Interviewer: The target is a DUF5374 domain-containing protein from Mannheimia, possibly a single domain of it: MLGNLGANRHLLLGTIQAVMILENQLALKLAGLDCESSITQNQIRYQIQCPGNRLTIRFPLGKIELNND

The starting binder is a nanobody, numbered sequentially along its chain: QVQLQESGGGLVQAGESLRLSCAASGGTSSIKIMGWFRQAPGKEREFVASILSKPTIIYAMDFVKGRFTISRDNSKNTLYLQMNSLKPEDTAVYYCAAKLSSAITNDPELFDYWGQGTQVTVSS

Here is the predicted structure of the unmutated complex.
Amino acid sequence: MLGNLGANRHLLLGTIQAVMILENQLALKLAGLDCESSITQNQIRYQIQCPGNRLTIRFPLGKIELNND
Amino acid sequence: QVQLQESGGGLVQAGESLRLSCAASGGTSSIKIMGWFRQAPGKEREFVASILSKPTIIYAMDFVKGRFTISRDNSKNTLYLQMNSLKPEDTAVYYCAAKLSSAITNDPELFDYWGQGTQVTVSS
């Protein structure tokens, strides 16, 4: 039971971090700077791709993708 | 008052496809995020995917391995879930949910409105 609660909170924290990373990488892109290709935070590796009008963050729990098209 | 109605569920064989629909009505201009959850027998409700409109941001869980695609037709206020290569472990009641704020989450307690669910059964 506690393991399921802990896993659910880990899933939520991983998602919160992904959204924060998305916001930060979007800000770099809008400033004309290169975005990072990967970031490790709290032992979670986030892989980032930001070609054109697209910004994608992949992590073990899932994928968040912004499309400006 | 937002109302959500799912459709498109049913009994299918493994490997087949289904498309779920969720029609939203009432107060729909206030909806920021729509998403799909599922609940298999004896399990807790599980986030599948969501879509934020303006800007378009799609969040999808890894367990579907790209087999499910979420989309939304804003002109019809209808959310879709295209489910391909279905497996018996996809058997569940699928719920449509809507959120009035734009904060992306996988927590079912943070979604404001829910449909009644549509049953998807995948036989082997």

Where do they meet?

Designer: The structures, and every gain, loss or tie we discuss, are computational estimates rather than measurements. The binder's CDR2 and adjoining framework run along a target strand, making backbone hydrogen bonds between the target's Leu61 and Asn67. Side chains from CDR2 and CDR3 also reach a helical surface carrying the target's Thr15, Val19 and Leu22. Each round is compared with the parent sequence, the best design so far.

Interviewer: If the binder carried I57V, in CDR2, would binding get stronger?

Designer: Yes, it is predicted to strengthen, and Val57 joins the parent sequence. Ile57 packs against the target's Leu22 and Leu66, while valine, one carbon smaller, keeps only Leu66. Losing a contact doesn't explain a gain, though a smaller side chain may let the strands settle together more easily.

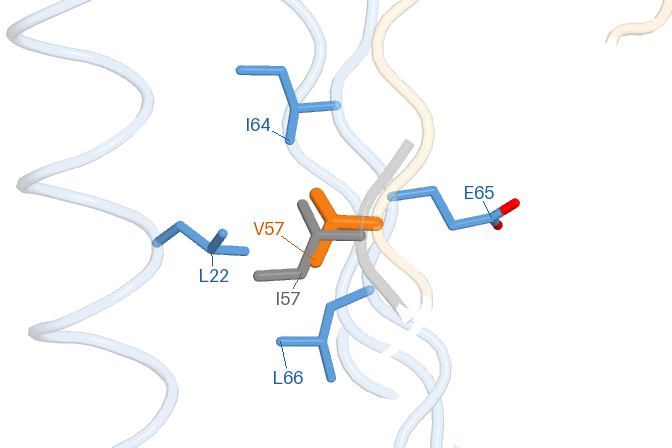
I57V, with the old side chain in gray, the new one in orange, and the target's Leu22, Ile64, Glu65 and Leu66 in blue. These views use one predicted model apiece and draw its polar contacts as dashes; the text follows the consensus of the predictions, so the two can differ.

Interviewer: Does Y59L, also in CDR2, reduce the binder's hold?

Designer: Yes, the predicted hold is reduced. Tyr59 hydrogen-bonds to the target's Thr15 and packs against Thr15, Phe59 and Ile64, bridging helix and strands. Leucine keeps only the Thr15 packing. The binder's Val57, Met61 and Asp62 gain contacts with the target's Ile64, Leu11 and Leu61 respectively, but these apparently cannot replace the ring and its hydroxyl.

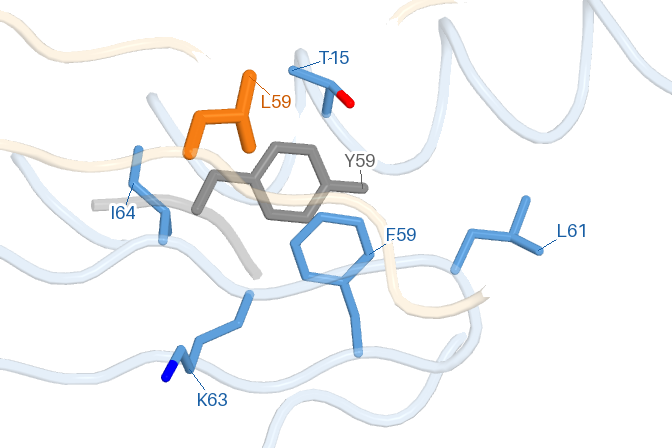
Y59L beside the target's Thr15, Phe59 and Ile64.

Interviewer: Does the I58A variant retain less affinity than the parent sequence?

Designer: Yes, far less by prediction, and no reliable bound arrangement emerges. In CDR2, Ile58 makes a backbone hydrogen bond with the target's Glu65. Alanine could make that bond too, so the contact doesn't explain the loss. Isoleucine's branched side chain may help keep this stretch extended.

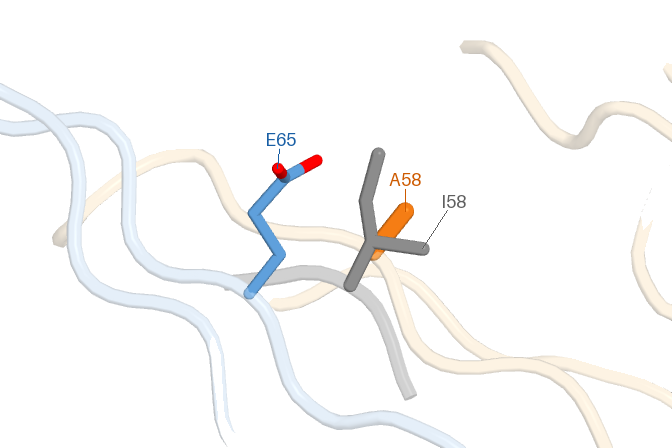
I58A overlaid on the parent's pose, near the target's Glu65.

Interviewer: Does L110E, in CDR3, hurt or help?

Designer: It hurts predicted binding. Neither leucine nor glutamate touches the target consistently, so any effect is probably indirect. Replacing a hydrophobic group with a charge might disturb how CDR3 folds.

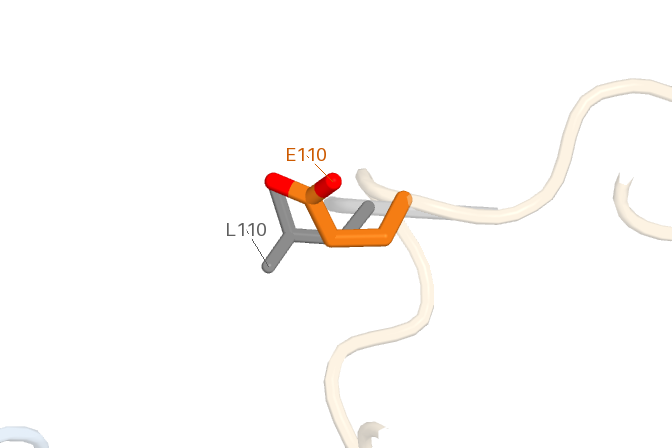
L110E, with no target residue close enough to draw.

Interviewer: In which direction does V57Y push binding?

Designer: Sharply downward in the model, which cannot place the binder with confidence. Val57 rests against the target's Leu66, beside the paired strands. Since even isoleucine fares worse than valine here, a tyrosine ring probably needs more room than there is.

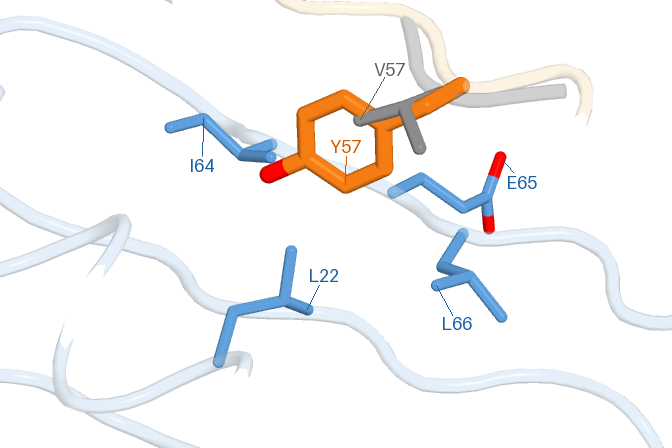
V57Y superimposed on the parent's pose, with the target's Leu22, Ile64 and Leu66.

Interviewer: Suppose N106Q were present in CDR3. Would this become a poorer binder?

Designer: Yes, a much poorer one is predicted, with an uncertain position on the target. Asn106 hydrogen-bonds to the target's Thr15 in the starting design, but in the current parent it only grazes Thr15 and Leu61. Glutamine's longer polar arm may be hard to accommodate among the nearby leucines.

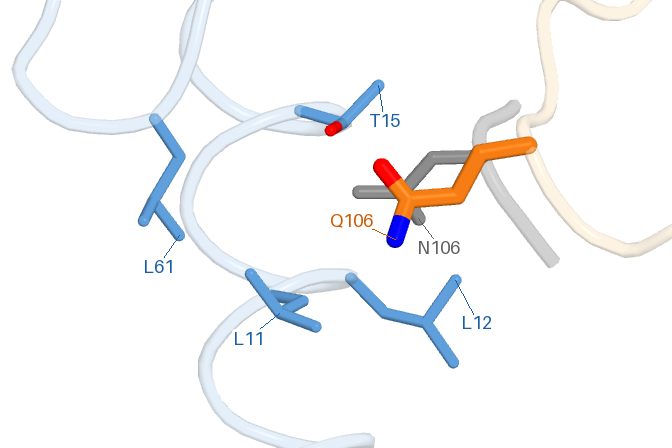
N106Q near the target's Leu11, Leu12, Thr15 and Leu61.

Interviewer: Would binding get stronger with V57W?

Designer: No, it is expected to weaken greatly, and the complex no longer takes a dependable shape. Tryptophan is hydrophobic, but far bulkier than the valine that meets the target's Leu66. Together with tyrosine, it suggests that size is the limit here.

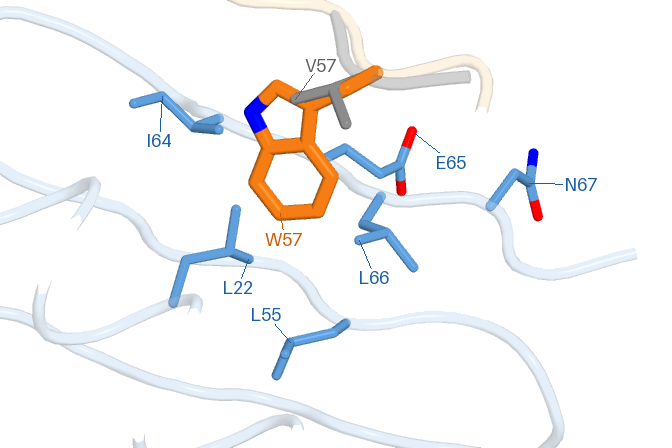
V57W laid onto the parent's pose, with the target's Leu22, Leu55, Ile64 and Leu66.

Interviewer: Does I104V, in CDR3, loosen the hold?

Designer: Yes, the computed hold is much looser, with no convincing placement of the binder. Ile104 packs against Val19 on the target's helix, and valine may be too short to reach it well. The same trimming that helps at position 57 is costly here.

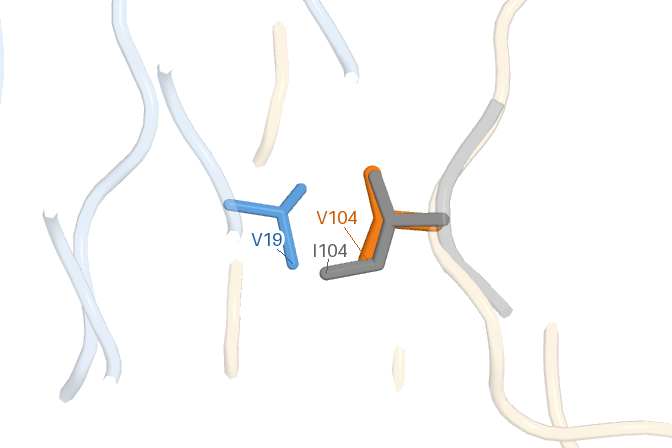
I104V overlaid on the parent's pose, next to the target's Val19.

Interviewer: Does the P108S variant keep less affinity than the parent?

Designer: Yes, its predicted affinity is far lower, and how it would sit is unclear. Pro108, in CDR3, has no lasting target contact, so the interface offers no direct explanation. Proline restricts the backbone, and serine may leave the loop too flexible to present its contacting residues.

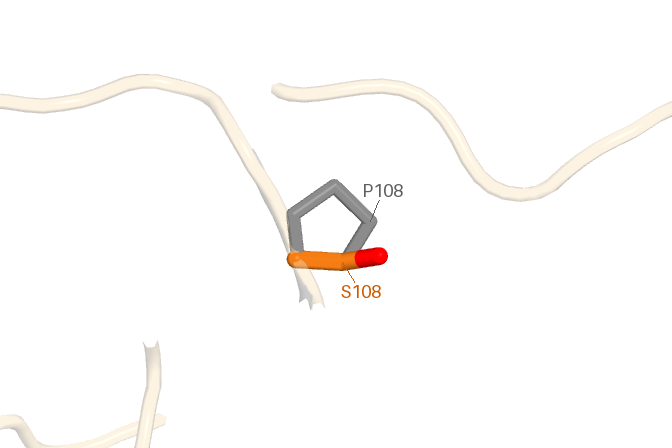
P108S on the parent's pose, with no target residue within drawing range.

Interviewer: Is T56A, in CDR2, a help or a hindrance?

Designer: A large hindrance in the prediction, leaving no trustworthy bound structure. Thr56 makes a backbone hydrogen bond with the target's Asn67, which doesn't itself require threonine. As at position 58, alanine removes a branched side chain that favors strand geometry, and that may be the cost.

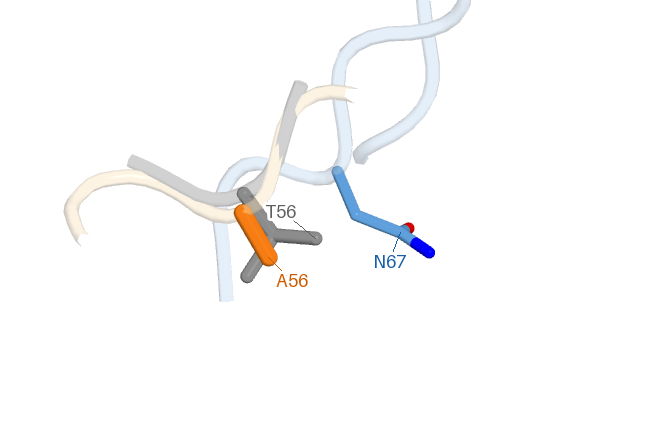
T56A superimposed on the parent's pose, beside the target's Asn67.

Interviewer: Which way does Y59D move binding?

Designer: Far downward, by prediction, with no settled way of docking. Aspartate is too short to reproduce tyrosine's span across the target's Thr15, Phe59 and Ile64. It would also bring a negative charge into largely nonpolar surroundings, where shedding water is likely to be expensive.

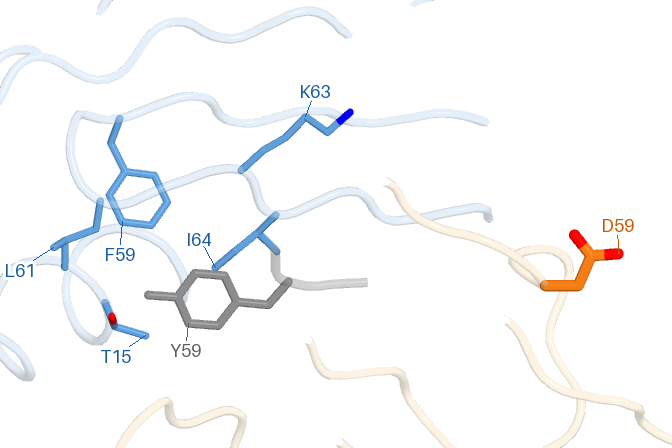
Y59D laid onto the parent's pose, with the target's Thr15, Phe59 and Ile64.

Interviewer: With N106P, would the binder be poorer?

Designer: No, it is predicted to be far better, and Pro106 joins Val57 in the parent sequence. Where asparagine only brushes the target's Thr15 and Leu61, proline packs against Leu11, Leu12 and Thr15. The binder's Met61 also shifts from the target's Leu61 to Leu11, while the binder's Asp62 gains packing against Leu61. A compact, nonpolar ring seems to suit this helix face better than either amide, and it may also stiffen CDR3.

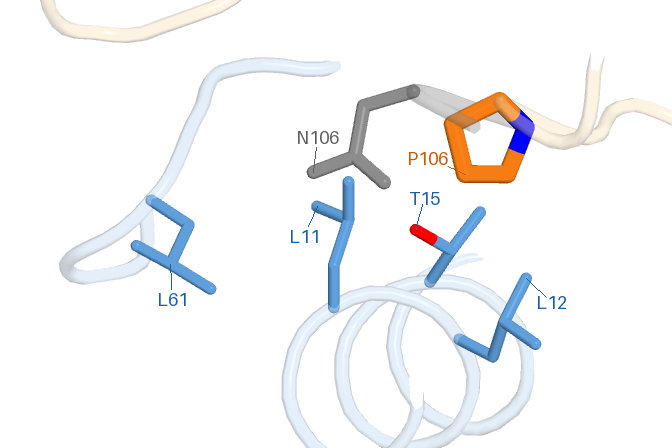
N106P with the target's Leu11, Leu12, Thr15 and Leu61.

Interviewer: If the binder carried T105I, next door in CDR3, would it bind more strongly?

Designer: No, modelled binding weakens instead. Thr105 lightly touches the target's Leu12 and Thr15. Isoleucine keeps those touches and adds a faint one with Ile16, but achieves no real packing. The contacts don't explain the decline, though the extra bulk may unsettle the loop.

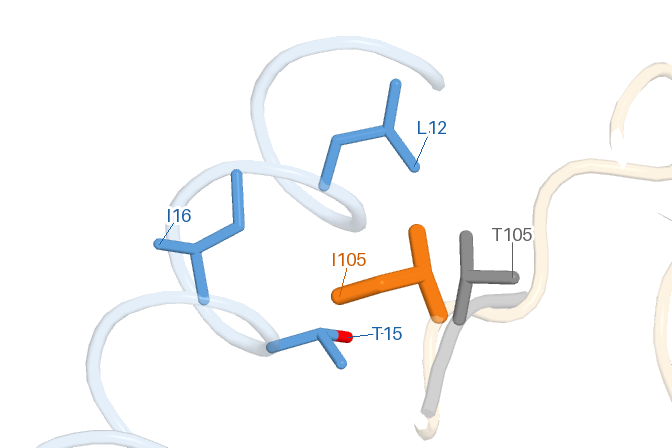
T105I beside the target's Leu12, Thr15 and Ile16.

Interviewer: Does D107S, also in CDR3, reduce the hold?

Designer: Yes, the predicted hold drops steeply. Asp107 only skims the target's Leu12, and serine has no consistent contact. The binder's Pro106 also loses its packing against Leu12, which suggests that aspartate helps position its neighbor.

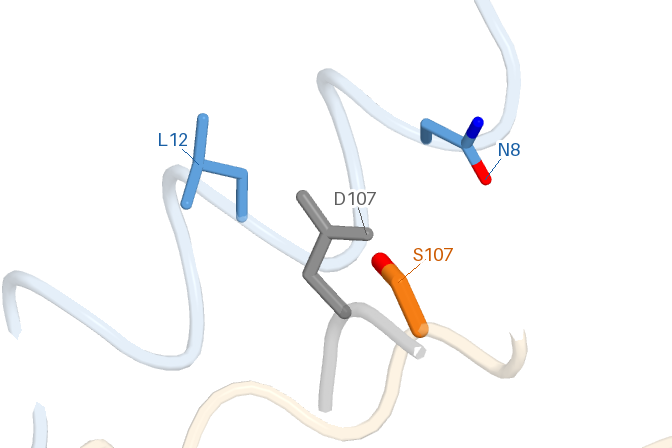
D107S near the target's Asn8 and Leu12.

Interviewer: Does the Y59R variant retain less affinity than the parent?

Designer: Yes, much less is expected, and the model finds no reliable fit. Arginine has length and can donate hydrogen bonds, but its charged tip is probably a poor replacement for an aromatic ring against the target's Phe59 and Ile64.

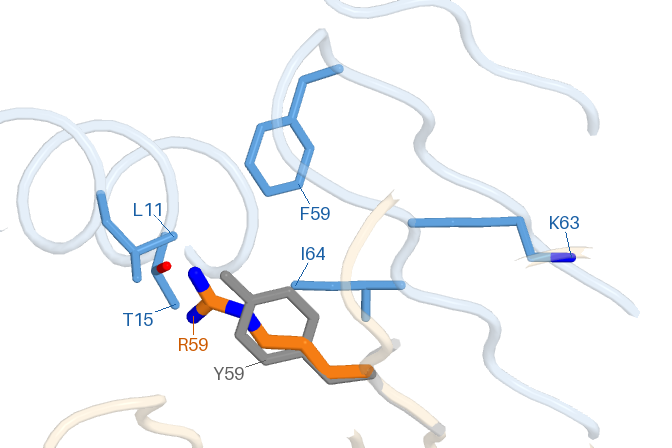
Y59R overlaid on the parent's pose, with the target's Thr15, Phe59, Lys63 and Ile64.

Interviewer: And does Y59K help or hurt?

Designer: It hurts predicted binding badly, again leaving the binder's placement uncertain. Lysine offers a flexible, charged chain where tyrosine lays a flat ring against the target's Thr15, Phe59 and Ile64. Either sign of charge fares worse than leucine here, consistent with a patch that prefers neutral, hydrophobic packing.

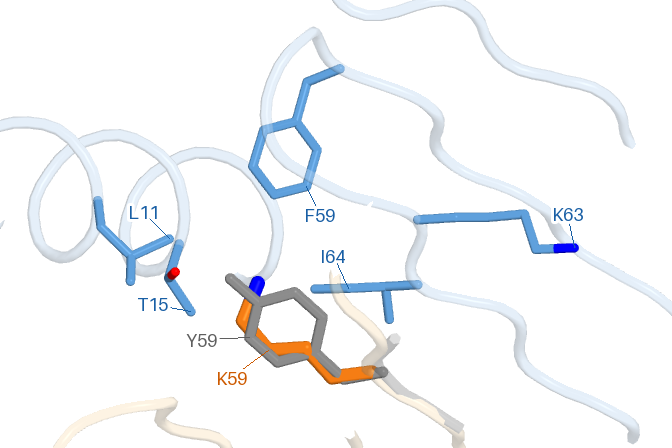
Y59K superimposed on the parent's pose, with the target's Thr15, Phe59, Lys63 and Ile64.

Interviewer: In which direction does T105S push binding?

Designer: Neither way, as predicted binding stays about level, so the parent keeps Thr105. Serine makes the same light touches with the target's Leu12 and Thr15, suggesting that threonine's methyl group contributes little.

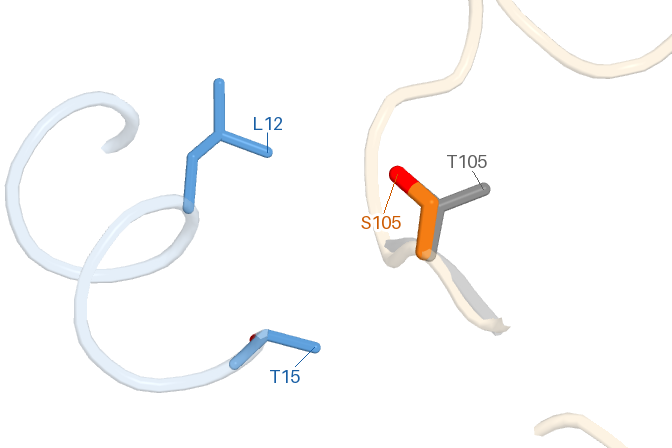
T105S beside the target's Leu12 and Thr15.

Interviewer: Which design comes out best overall?

Designer: The one carrying I57V and N106P. It is predicted to bind far better than the starting design, with a confidently modelled interface. Its sequence is: QVQLQESGGGLVQAGESLRLSCAASGGTSSIKIMGWFRQAPGKEREFVASILSKPTVIYAMDFVKGRFTISRDNSKNTLYLQMNSLKPEDTAVYYCAAKLSSAITPDPELFDYWGQGTQVTVSS

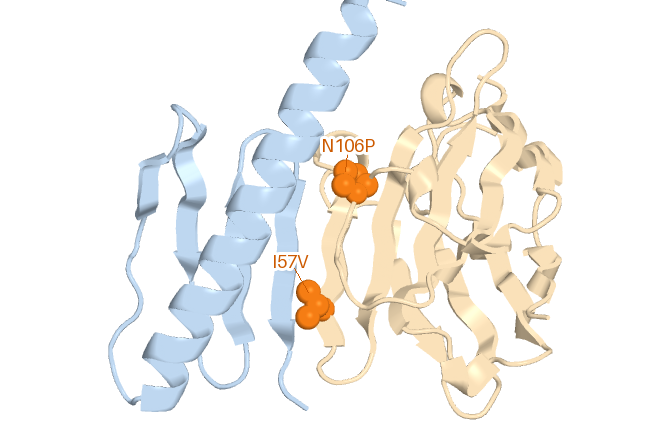
The final complex, with the target in pale blue, the binder in pale orange, and the side chains changed from the start as orange spheres.

Interviewer: What does this target want from a binder?

Designer: The predictions favor a paired strand backed by closely fitted hydrophobic side chains. The binder's Thr56, Ile58, Ala60 and Asp62 make backbone hydrogen bonds with the target's Asn67, Glu65, Lys63 and Leu61 respectively, and branched residues beat alanine at 56 and 58. Position 57 favors a small valine against the target's Leu66. Position 59 favors tyrosine, whose ring and hydroxyl together engage the target's Thr15, Phe59 and Ile64.

On the target's helix, the favored arrangement puts the binder's Ile104 against Val19, Pro106 against Leu11, Leu12 and Thr15, and Met61 against Leu11. A small polar residue suits binder position 105.

The predictions argue against aromatic bulk at 57, charge at 59, shortening at 104, isoleucine at 105 and glutamine at 106. They also favor keeping the binder's Asp107, Pro108 and Leu110, which have little or no target contact but may hold CDR3 in shape.